# Side-chain changes at a nanobody interface with HPr

The target was the phosphocarrier protein HPr from Bacillota: MVEEKVIIVNDEGLHARPAARYLQEAIKYQCDITLIKDNVEYDGKSILSILSMGAFKGSEITIRCNGDDEKAALENLKDFIENELH

The starting binder was a nanobody of 122 residues: QVQLQESGGGLVQPGGSLRLSCAASGFISDDGFMSWVRQAPGEGREWVSSITDVLDLPYYADSVKGRFTIARDNVKNTLYLLMDSLKSDDTAVYYCAKRVASISRAGGRTYWGQGTQVTVSS

Predicted complex (target, then binder):
Amino acid sequence: MVEEKVIIVNDEGLHARPAARYLQEAIKYQCDITLIKDNVEYDGKSILSILSMGAFKGSEITIRCNGDDEKAALENLKDFIENELH
Amino acid sequence: QVQLQESGGGLVQPGGSLRLSCAASGFISDDGFMSWVRQAPGEGREWVSSITDVLDLPYYADSVKGRFTIARDNVKNTLYLLMDSLKSDDTAVYYCAKRVASISRAGGRTYWGQGTQVTVSS
């Protein structure tokens, strides 16, 4: 199990089209993915769960990955959220 | 409870085509997705393609884009993978998977079929 914190930097956060683009990256991995905001855990492979997070620009979230491809998933998703989410 | 059964695998020559089917039954969430995942001998599992429940949008691994097509028949509750232009690197056991999501919990649940063998002969 691995985890890292990221800060949401895009204007829309994890909503609408950015949330769908995030999900497209997340489903490539077989490991369990949990997003954590304000000590609440969300299913990182559920579009409704992601939309319910209220993760806007400036929000700090934790990405937790657990499974065989956990390290690759965390590295890619952290990079995606920091650099490609828009 | 979700049950998945794959079929349609077999032996095919390079450049050939196959259609895989996955019959699904049991509990179904409307915020999940179905996937095809393959495993070649001595290797880990490789994601091939997914289709979401909510948006019905297909996604493909780069290695199969333009050659494979995922489709779902919601009346028959059956997932398909249409494979064209098959290559020896496509040889693997192909698994159908269903991810059932939970909005109130971290982590959904994935159900797996038994797999169907696809062999592309050189």

The site spanned helices, strands and loops of HPr. Nanobody Phe33, Trp47 and Tyr59 covered a helical patch at HPr Gln24, Ile27 and Lys28, while Asp31 of CDR1 met HPr Ser46 and Leu48. CDR3 lay across the strands bearing HPr Thr34, Glu41 and Asp43.

All structures and binding effects described here were computed, not measured. Each round compared a variant with the incumbent, the best design up to that point. Target residues are labelled HPr, and all others belong to the nanobody. Numbering is sequential along each chain and follows no antibody scheme.

## CDR3 and the acidic strands

In round 1, with Arg99His and Ser102Lys in CDR3, predicted binding stayed put. Histidine replaced the salt bridge to HPr Asp43 with a hydrogen bond and still lay against HPr Lys45. Lys102 only grazed HPr Asp43, as serine had, and framework Arg45 reached HPr Gln30. The salt bridge appeared replaceable, but the starting design remained the incumbent.

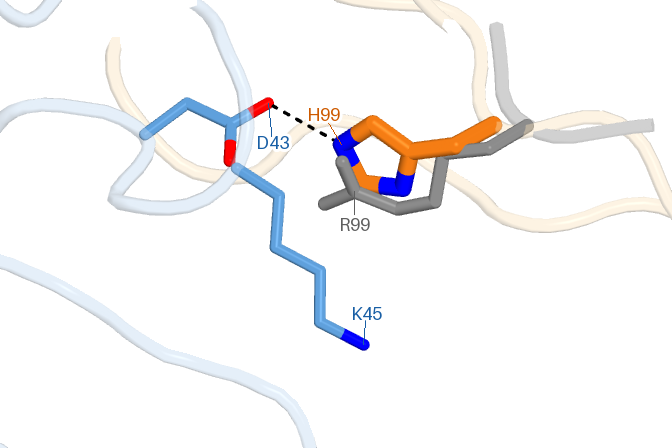
Arg99His beside HPr Asp43 and Lys45, with the old side chain gray, the new one orange and target residues blue. Throughout, dashed lines are the polar contacts of just the one model drawn; the text follows the consensus of the predictions, so the two can differ.

Round 2 compared the incumbent with a Gly107Arg variant, and neither was predicted to be the better binder. Glycine had brushed HPr Asp43, whereas arginine found no lasting partner. A positive charge near this acidic surface was apparently not enough.

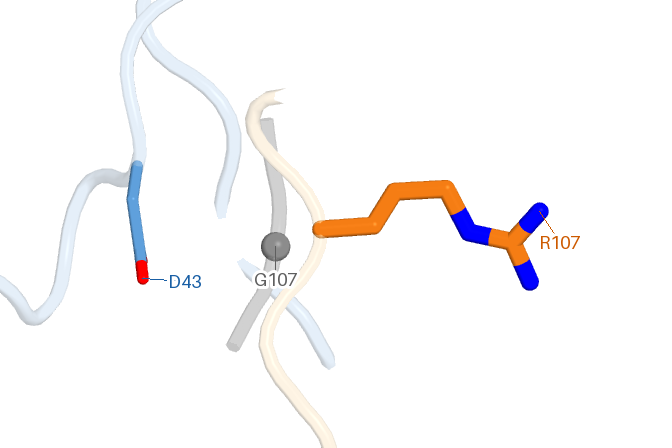
Gly107Arg, shown with HPr Asp43.

Ala101Pro, in round 3, left predicted affinity as it was. Both side chains stayed at the margin of HPr Asp43 and Ser46, suggesting that the loop tolerated proline's restricted backbone. Arg99 gained a salt bridge to HPr Asp32 without evident benefit.

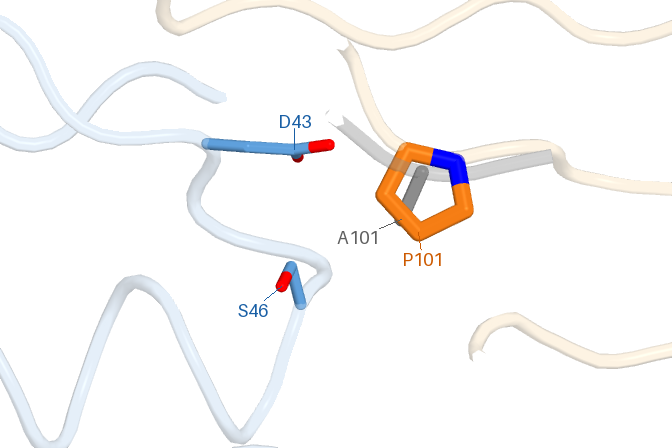
Ala101Pro near HPr Asp43 and Ser46.

The computed effect of Ala106Pro in round 4 was neutral. Proline rested on HPr Thr34 and Glu41, like alanine. In CDR2, Val54 gained contact with HPr Ile47 and Leu48, and Tyr59 bonded to the backbone of HPr Ala20. Gly108, however, lost its backbone hydrogen bond to HPr Asp43, perhaps offsetting these gains.

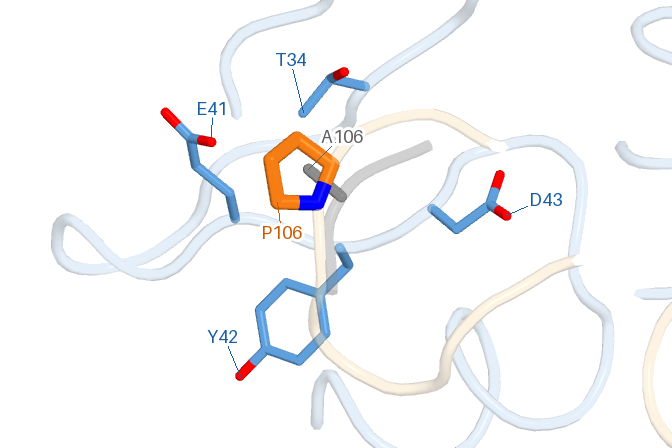
Ala106Pro with HPr Thr34, Glu41, Tyr42 and Asp43.

## The helical patches and the flanks of CDR3

Once Asp31Gln was made in round 5, the nanobody was expected to grip HPr about as tightly as the incumbent did. Aspartate had hydrogen-bonded to HPr Ser46 and the backbone of HPr Leu48, whereas glutamine kept only the packing against HPr Leu48. Those bonds may have been dispensable, or compensated by a new bridge from Arg99 to HPr Asp32.

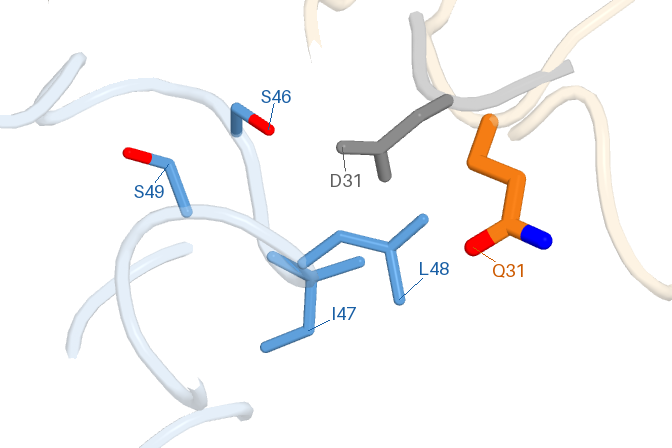
Asp31Gln beside HPr Ser46, Ile47, Leu48 and Ser49.

Round 6 combined Tyr59Trp in CDR2 with Gly108His in CDR3, and predicted binding went down. Tyrosine had lain on HPr Gln24 and Ile27, and the glycine backbone had bonded to HPr Asp43. The variant could not be placed reliably on the target, so its contacts offered no explanation. Either larger side chain might have crowded the interface.

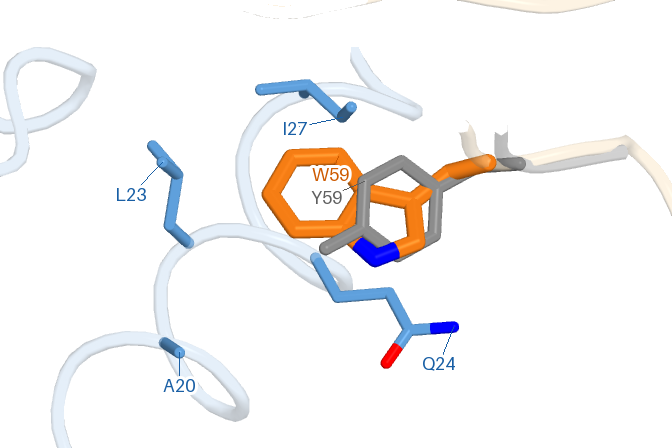
Tyr59Trp with HPr Ala20, Leu23, Gln24 and Ile27.

Between the incumbent and the Arg105Glu variant of round 7, the prediction favored neither. Arginine had scarcely reached HPr Asp43, and glutamate made no persistent contact, which probably explained the tolerance of a charge reversal. As in round 4, Tyr59 gained a hydrogen bond to HPr Ala20 while Gly108 lost its bond to HPr Asp43.

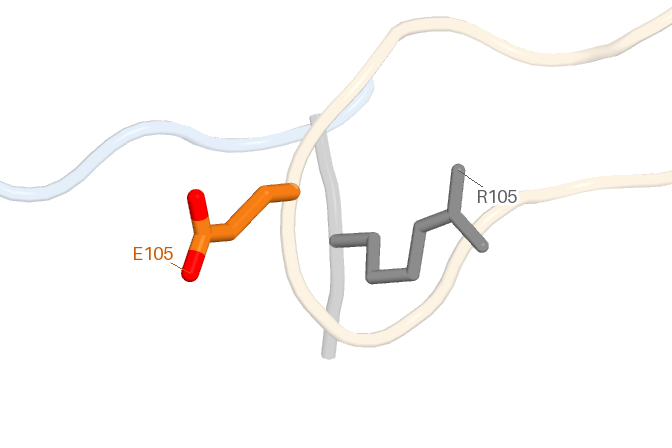
Arg105Glu, with no target residue close enough to be drawn.

In round 8, Asp31Met and Tyr59Thr left modelled affinity essentially unchanged. Methionine exchanged aspartate's hydrogen bonds for nonpolar contact with HPr Ile47 and Leu48. The shorter threonine kept HPr Gln24 but no longer reached HPr Ile27. Elsewhere, Leu55 met HPr Ala20 and Ala106 left HPr Glu41. Gains and losses may have cancelled.

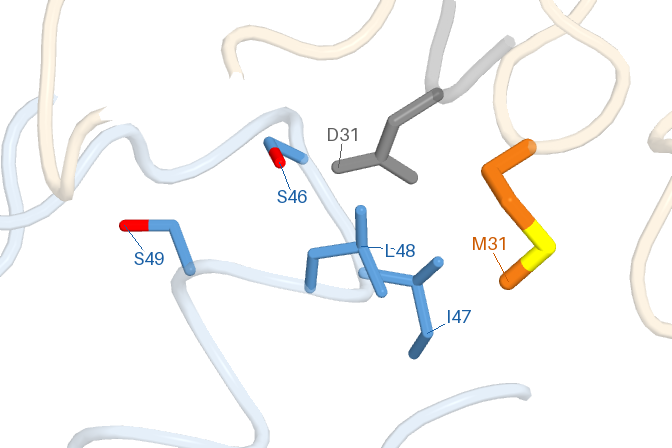
Asp31Met beside HPr Ser46, Ile47, Leu48 and Ser49.

Round 9 paired Ile103Pro with Arg105Ser, and the computed effect on binding was negligible. Position 103 gave up its packing on HPr Leu48, and position 105 its faint touch on HPr Asp43. Neither replacement engaged the target steadily, suggesting that the original side chains had contributed little.

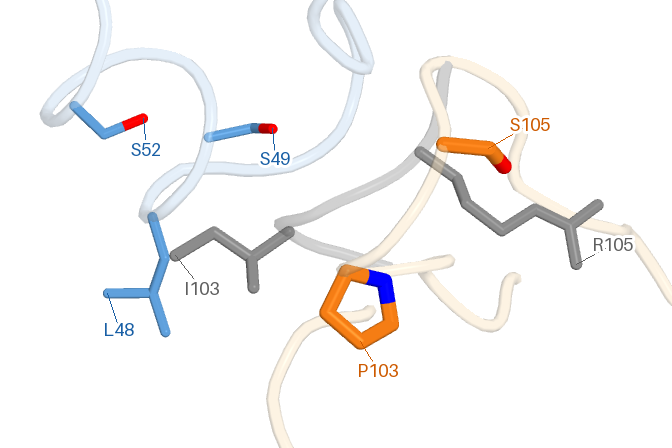
Arg105Ser and Ile103Pro with HPr Leu48, Ser49 and Ser52.

## Positions 106 to 108 and the neighboring loops

With Gly107Val, in round 10, the nanobody was predicted to hold HPr more tightly than the incumbent did. Where glycine had skimmed HPr Asp43, valine settled against HPr Asp32, and the Arg99 salt bridge moved from HPr Asp43 to HPr Asp32. A bridge to that residue had brought no gain in rounds 3 and 5, so valine's own packing, or its stiffening of the loop, seemed the likelier cause. This compact, branched side chain made a contact that the flexible arginine had not, and the variant became the incumbent.

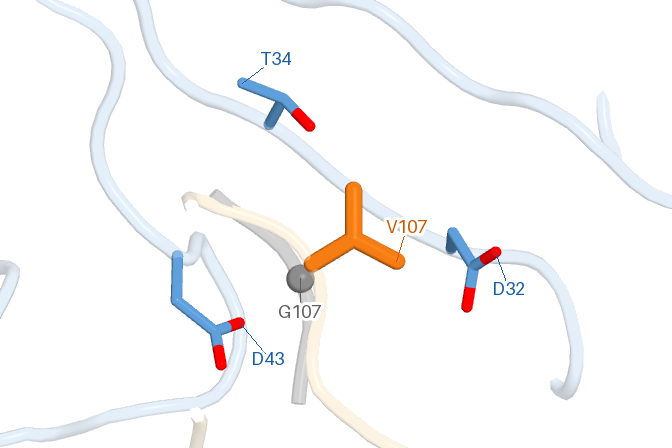
Gly107Val with HPr Asp32, Thr34 and Asp43.

Round 11 introduced Ala106Ile, and predicted binding fell. In the new incumbent, alanine touched HPr Glu41 and Tyr42, but isoleucine retained only HPr Glu41. Arg99 also switched back from HPr Asp32 to HPr Asp43. The bulkier side chain may have kept the loop from seating closely on the strand.

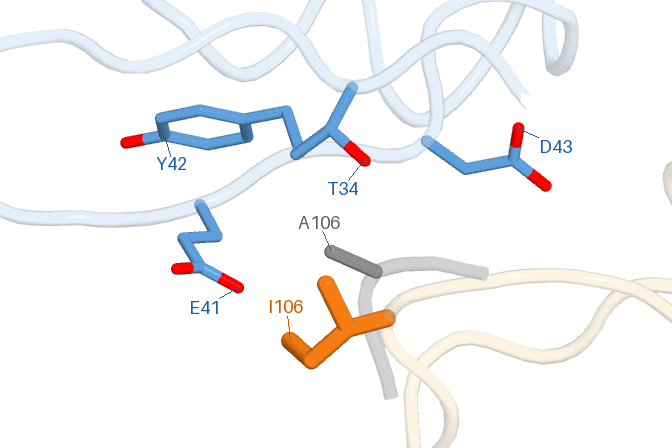
Ala106Ile with HPr Thr34, Glu41, Tyr42 and Asp43.

Round 12 set a variant carrying Ser50Gly and Tyr59His against the incumbent, and the better predicted binder was the incumbent. Both original CDR2 residues had rested on HPr Ile27. Glycine had no side chain to offer, and histidine reached only HPr Gln24. Reduced cover of that hydrophobic residue was a plausible cost, although the swaps were not separated and Arg99 again reverted to HPr Asp43.

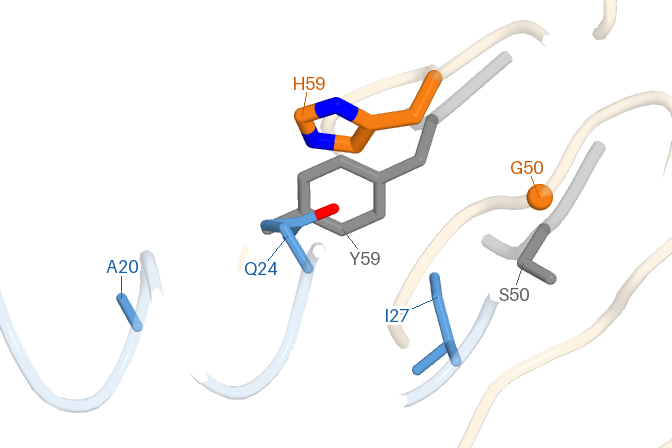
Tyr59His and Ser50Gly with HPr Ala20, Gln24 and Ile27.

Ala106His and Val107Lys, made together in round 13, weakened predicted affinity. Histidine kept HPr Glu41 and Tyr42 and added a backbone-to-backbone hydrogen bond with HPr Asp43. Lysine formed a salt bridge with HPr Asp32, while Arg99 shifted to HPr Asp43. In the framework, Arg45 gained HPr Gln30 and Trp47 lost HPr Ile27. Polar groups must shed water to pair, so the new bonds may not have repaid the lost packing.

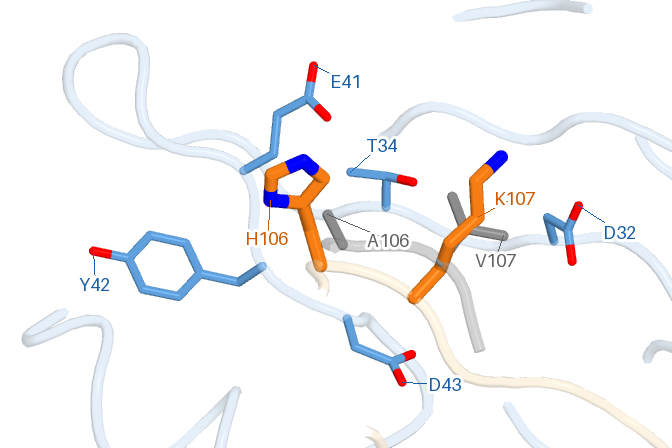
Ala106His and Val107Lys with HPr Asp32, Thr34, Glu41, Tyr42 and Asp43.

For Ser102Asp with Ala106Pro, in round 14, the computed effect was neutral, and neither swap was kept. Aspartate lost serine's marginal contact with HPr Asp43, while proline added HPr Thr34 to alanine's partners. Arg99 reverted to HPr Asp43 here too, so that switch alone was unlikely to explain the preceding losses.

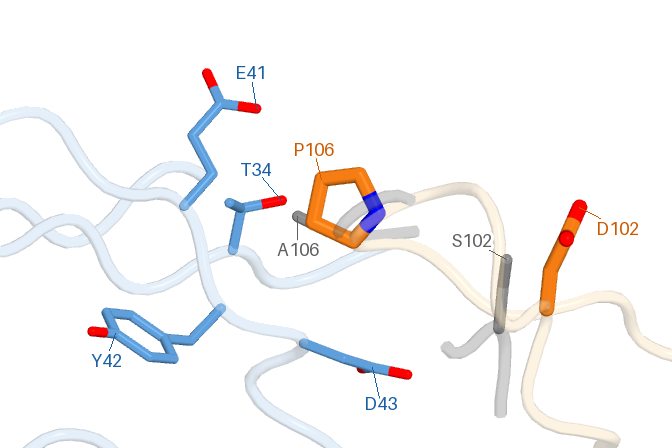
Ala106Pro and Ser102Asp with HPr Thr34, Glu41, Tyr42 and Asp43.

Once Asp31Ser and Gly108Asn were made in round 15, the nanobody was expected to grip HPr far more loosely than the incumbent did. Serine still touched HPr Leu48 but lost the hydrogen bond to HPr Ser46. Asparagine bonded to and packed against HPr Asp43, which glycine only grazed in this incumbent. Although Val37, Arg99 and Ala101 gained contacts, Ala106 left HPr Glu41 and Val107 left HPr Asp32. Position 31 had tolerated other swaps, so distortion of CDR3 on losing the glycine was a reasonable, though unisolated, explanation.

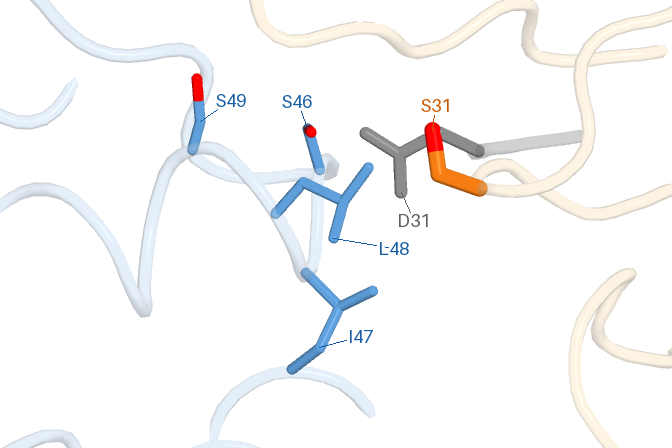
Asp31Ser beside HPr Ser46, Ile47, Leu48 and Ser49.

## CDR2 and CDR3 across the site

In round 16, with Val54Leu and Ala106Pro, predicted binding went up. Valine had hardly reached HPr Ile47, whereas the longer leucine lay against HPr Leu48. Proline kept HPr Glu41 but not HPr Tyr42, while Ala101 gained HPr Ser46 and Ile103 gained HPr Leu48. Proline had brought no gain in rounds 4 and 14, which pointed toward leucine's hydrophobic contact without excluding a joint effect. Both swaps were carried forward.

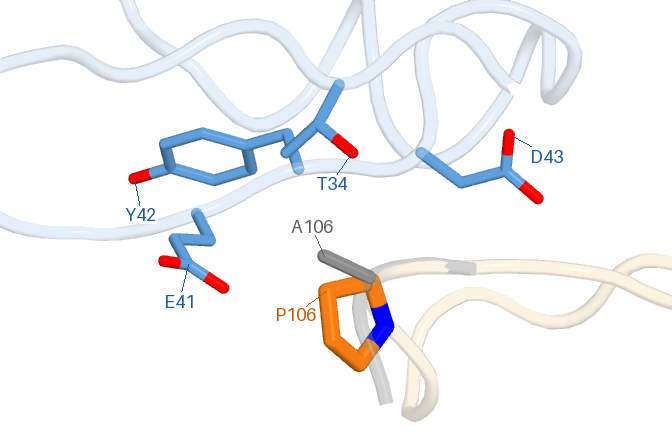
Ala106Pro with HPr Thr34, Glu41, Tyr42 and Asp43.

Round 17 compared the incumbent with a variant bearing Thr52Val and Arg99Tyr, and the better predicted binder was the variant. Valine, similar to threonine in shape but nonpolar, turned a glancing contact with HPr Leu23 into packing. Arginine had by then bridged both HPr Asp32 and Asp43, but sat near the like charge of HPr Lys45. Tyrosine hydrogen-bonded to HPr Asp43 and lay against both it and HPr Lys45, presumably relieving the repulsion.

Leu54 and Leu55 also closed onto HPr Ile47, while HPr Leu48 lost its contact with Ile103 and its backbone bond to Asp31. Both swaps were kept, and their separate contributions remained unknown.

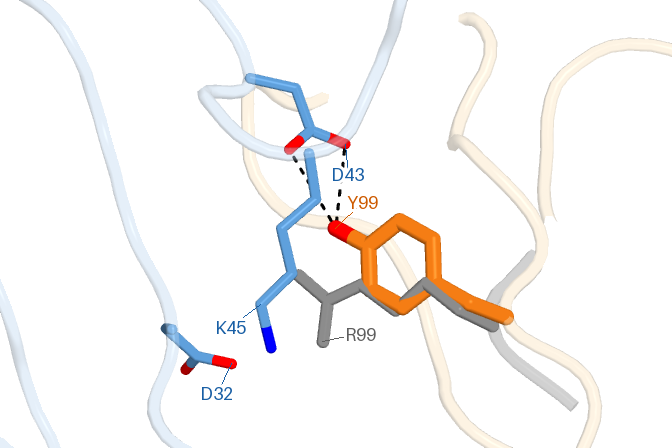
Arg99Tyr with HPr Asp32, Asp43 and Lys45.

## The whole interface

The best design overall carried Thr52Val, Val54Leu, Arg99Tyr, Ala106Pro and Gly107Val. It was predicted to bind far better than the starting nanobody, with a confidently modelled interface.

Its sequence was: QVQLQESGGGLVQPGGSLRLSCAASGFISDDGFMSWVRQAPGEGREWVSSIVDLLDLPYYADSVKGRFTIARDNVKNTLYLLMDSLKSDDTAVYYCAKYVASISRPVGRTYWGQGTQVTVSS

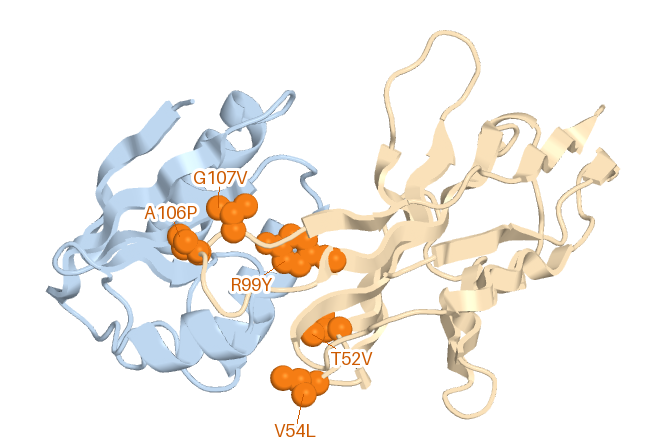
The final complex, with HPr pale blue, the nanobody pale orange and the side chains that differ from the start as orange spheres.

On the helices, the predictions favored nonpolar cover: Val52 on HPr Leu23, Leu54 on HPr Ile47 and Leu48, and Leu55 on HPr Ala20 and Ile47. Phe33, Ser50 and Tyr59 surrounded HPr Ile27, and Trp47 rested on HPr Lys28. Asp31 bonded to HPr Ser46, although glutamine served about as well.

On the strands, despite their acidity, the predictions favored uncharged residues that fitted closely. These were tyrosine at 99 against HPr Asp43 and the adjacent loop's HPr Lys45, alanine or proline at 106 on HPr Glu41 and Tyr42, valine at 107 on HPr Asp32, and glycine at 108 with its backbone bonded to HPr Asp43.

They argued against a bulky branched residue at 106 and, on the evidence of paired swaps only, against replacing Gly108 or trimming Ser50 and Tyr59 together. No variant that added positive charge to CDR3 or altered positions 101, 102, 103 or 105 improved predicted binding.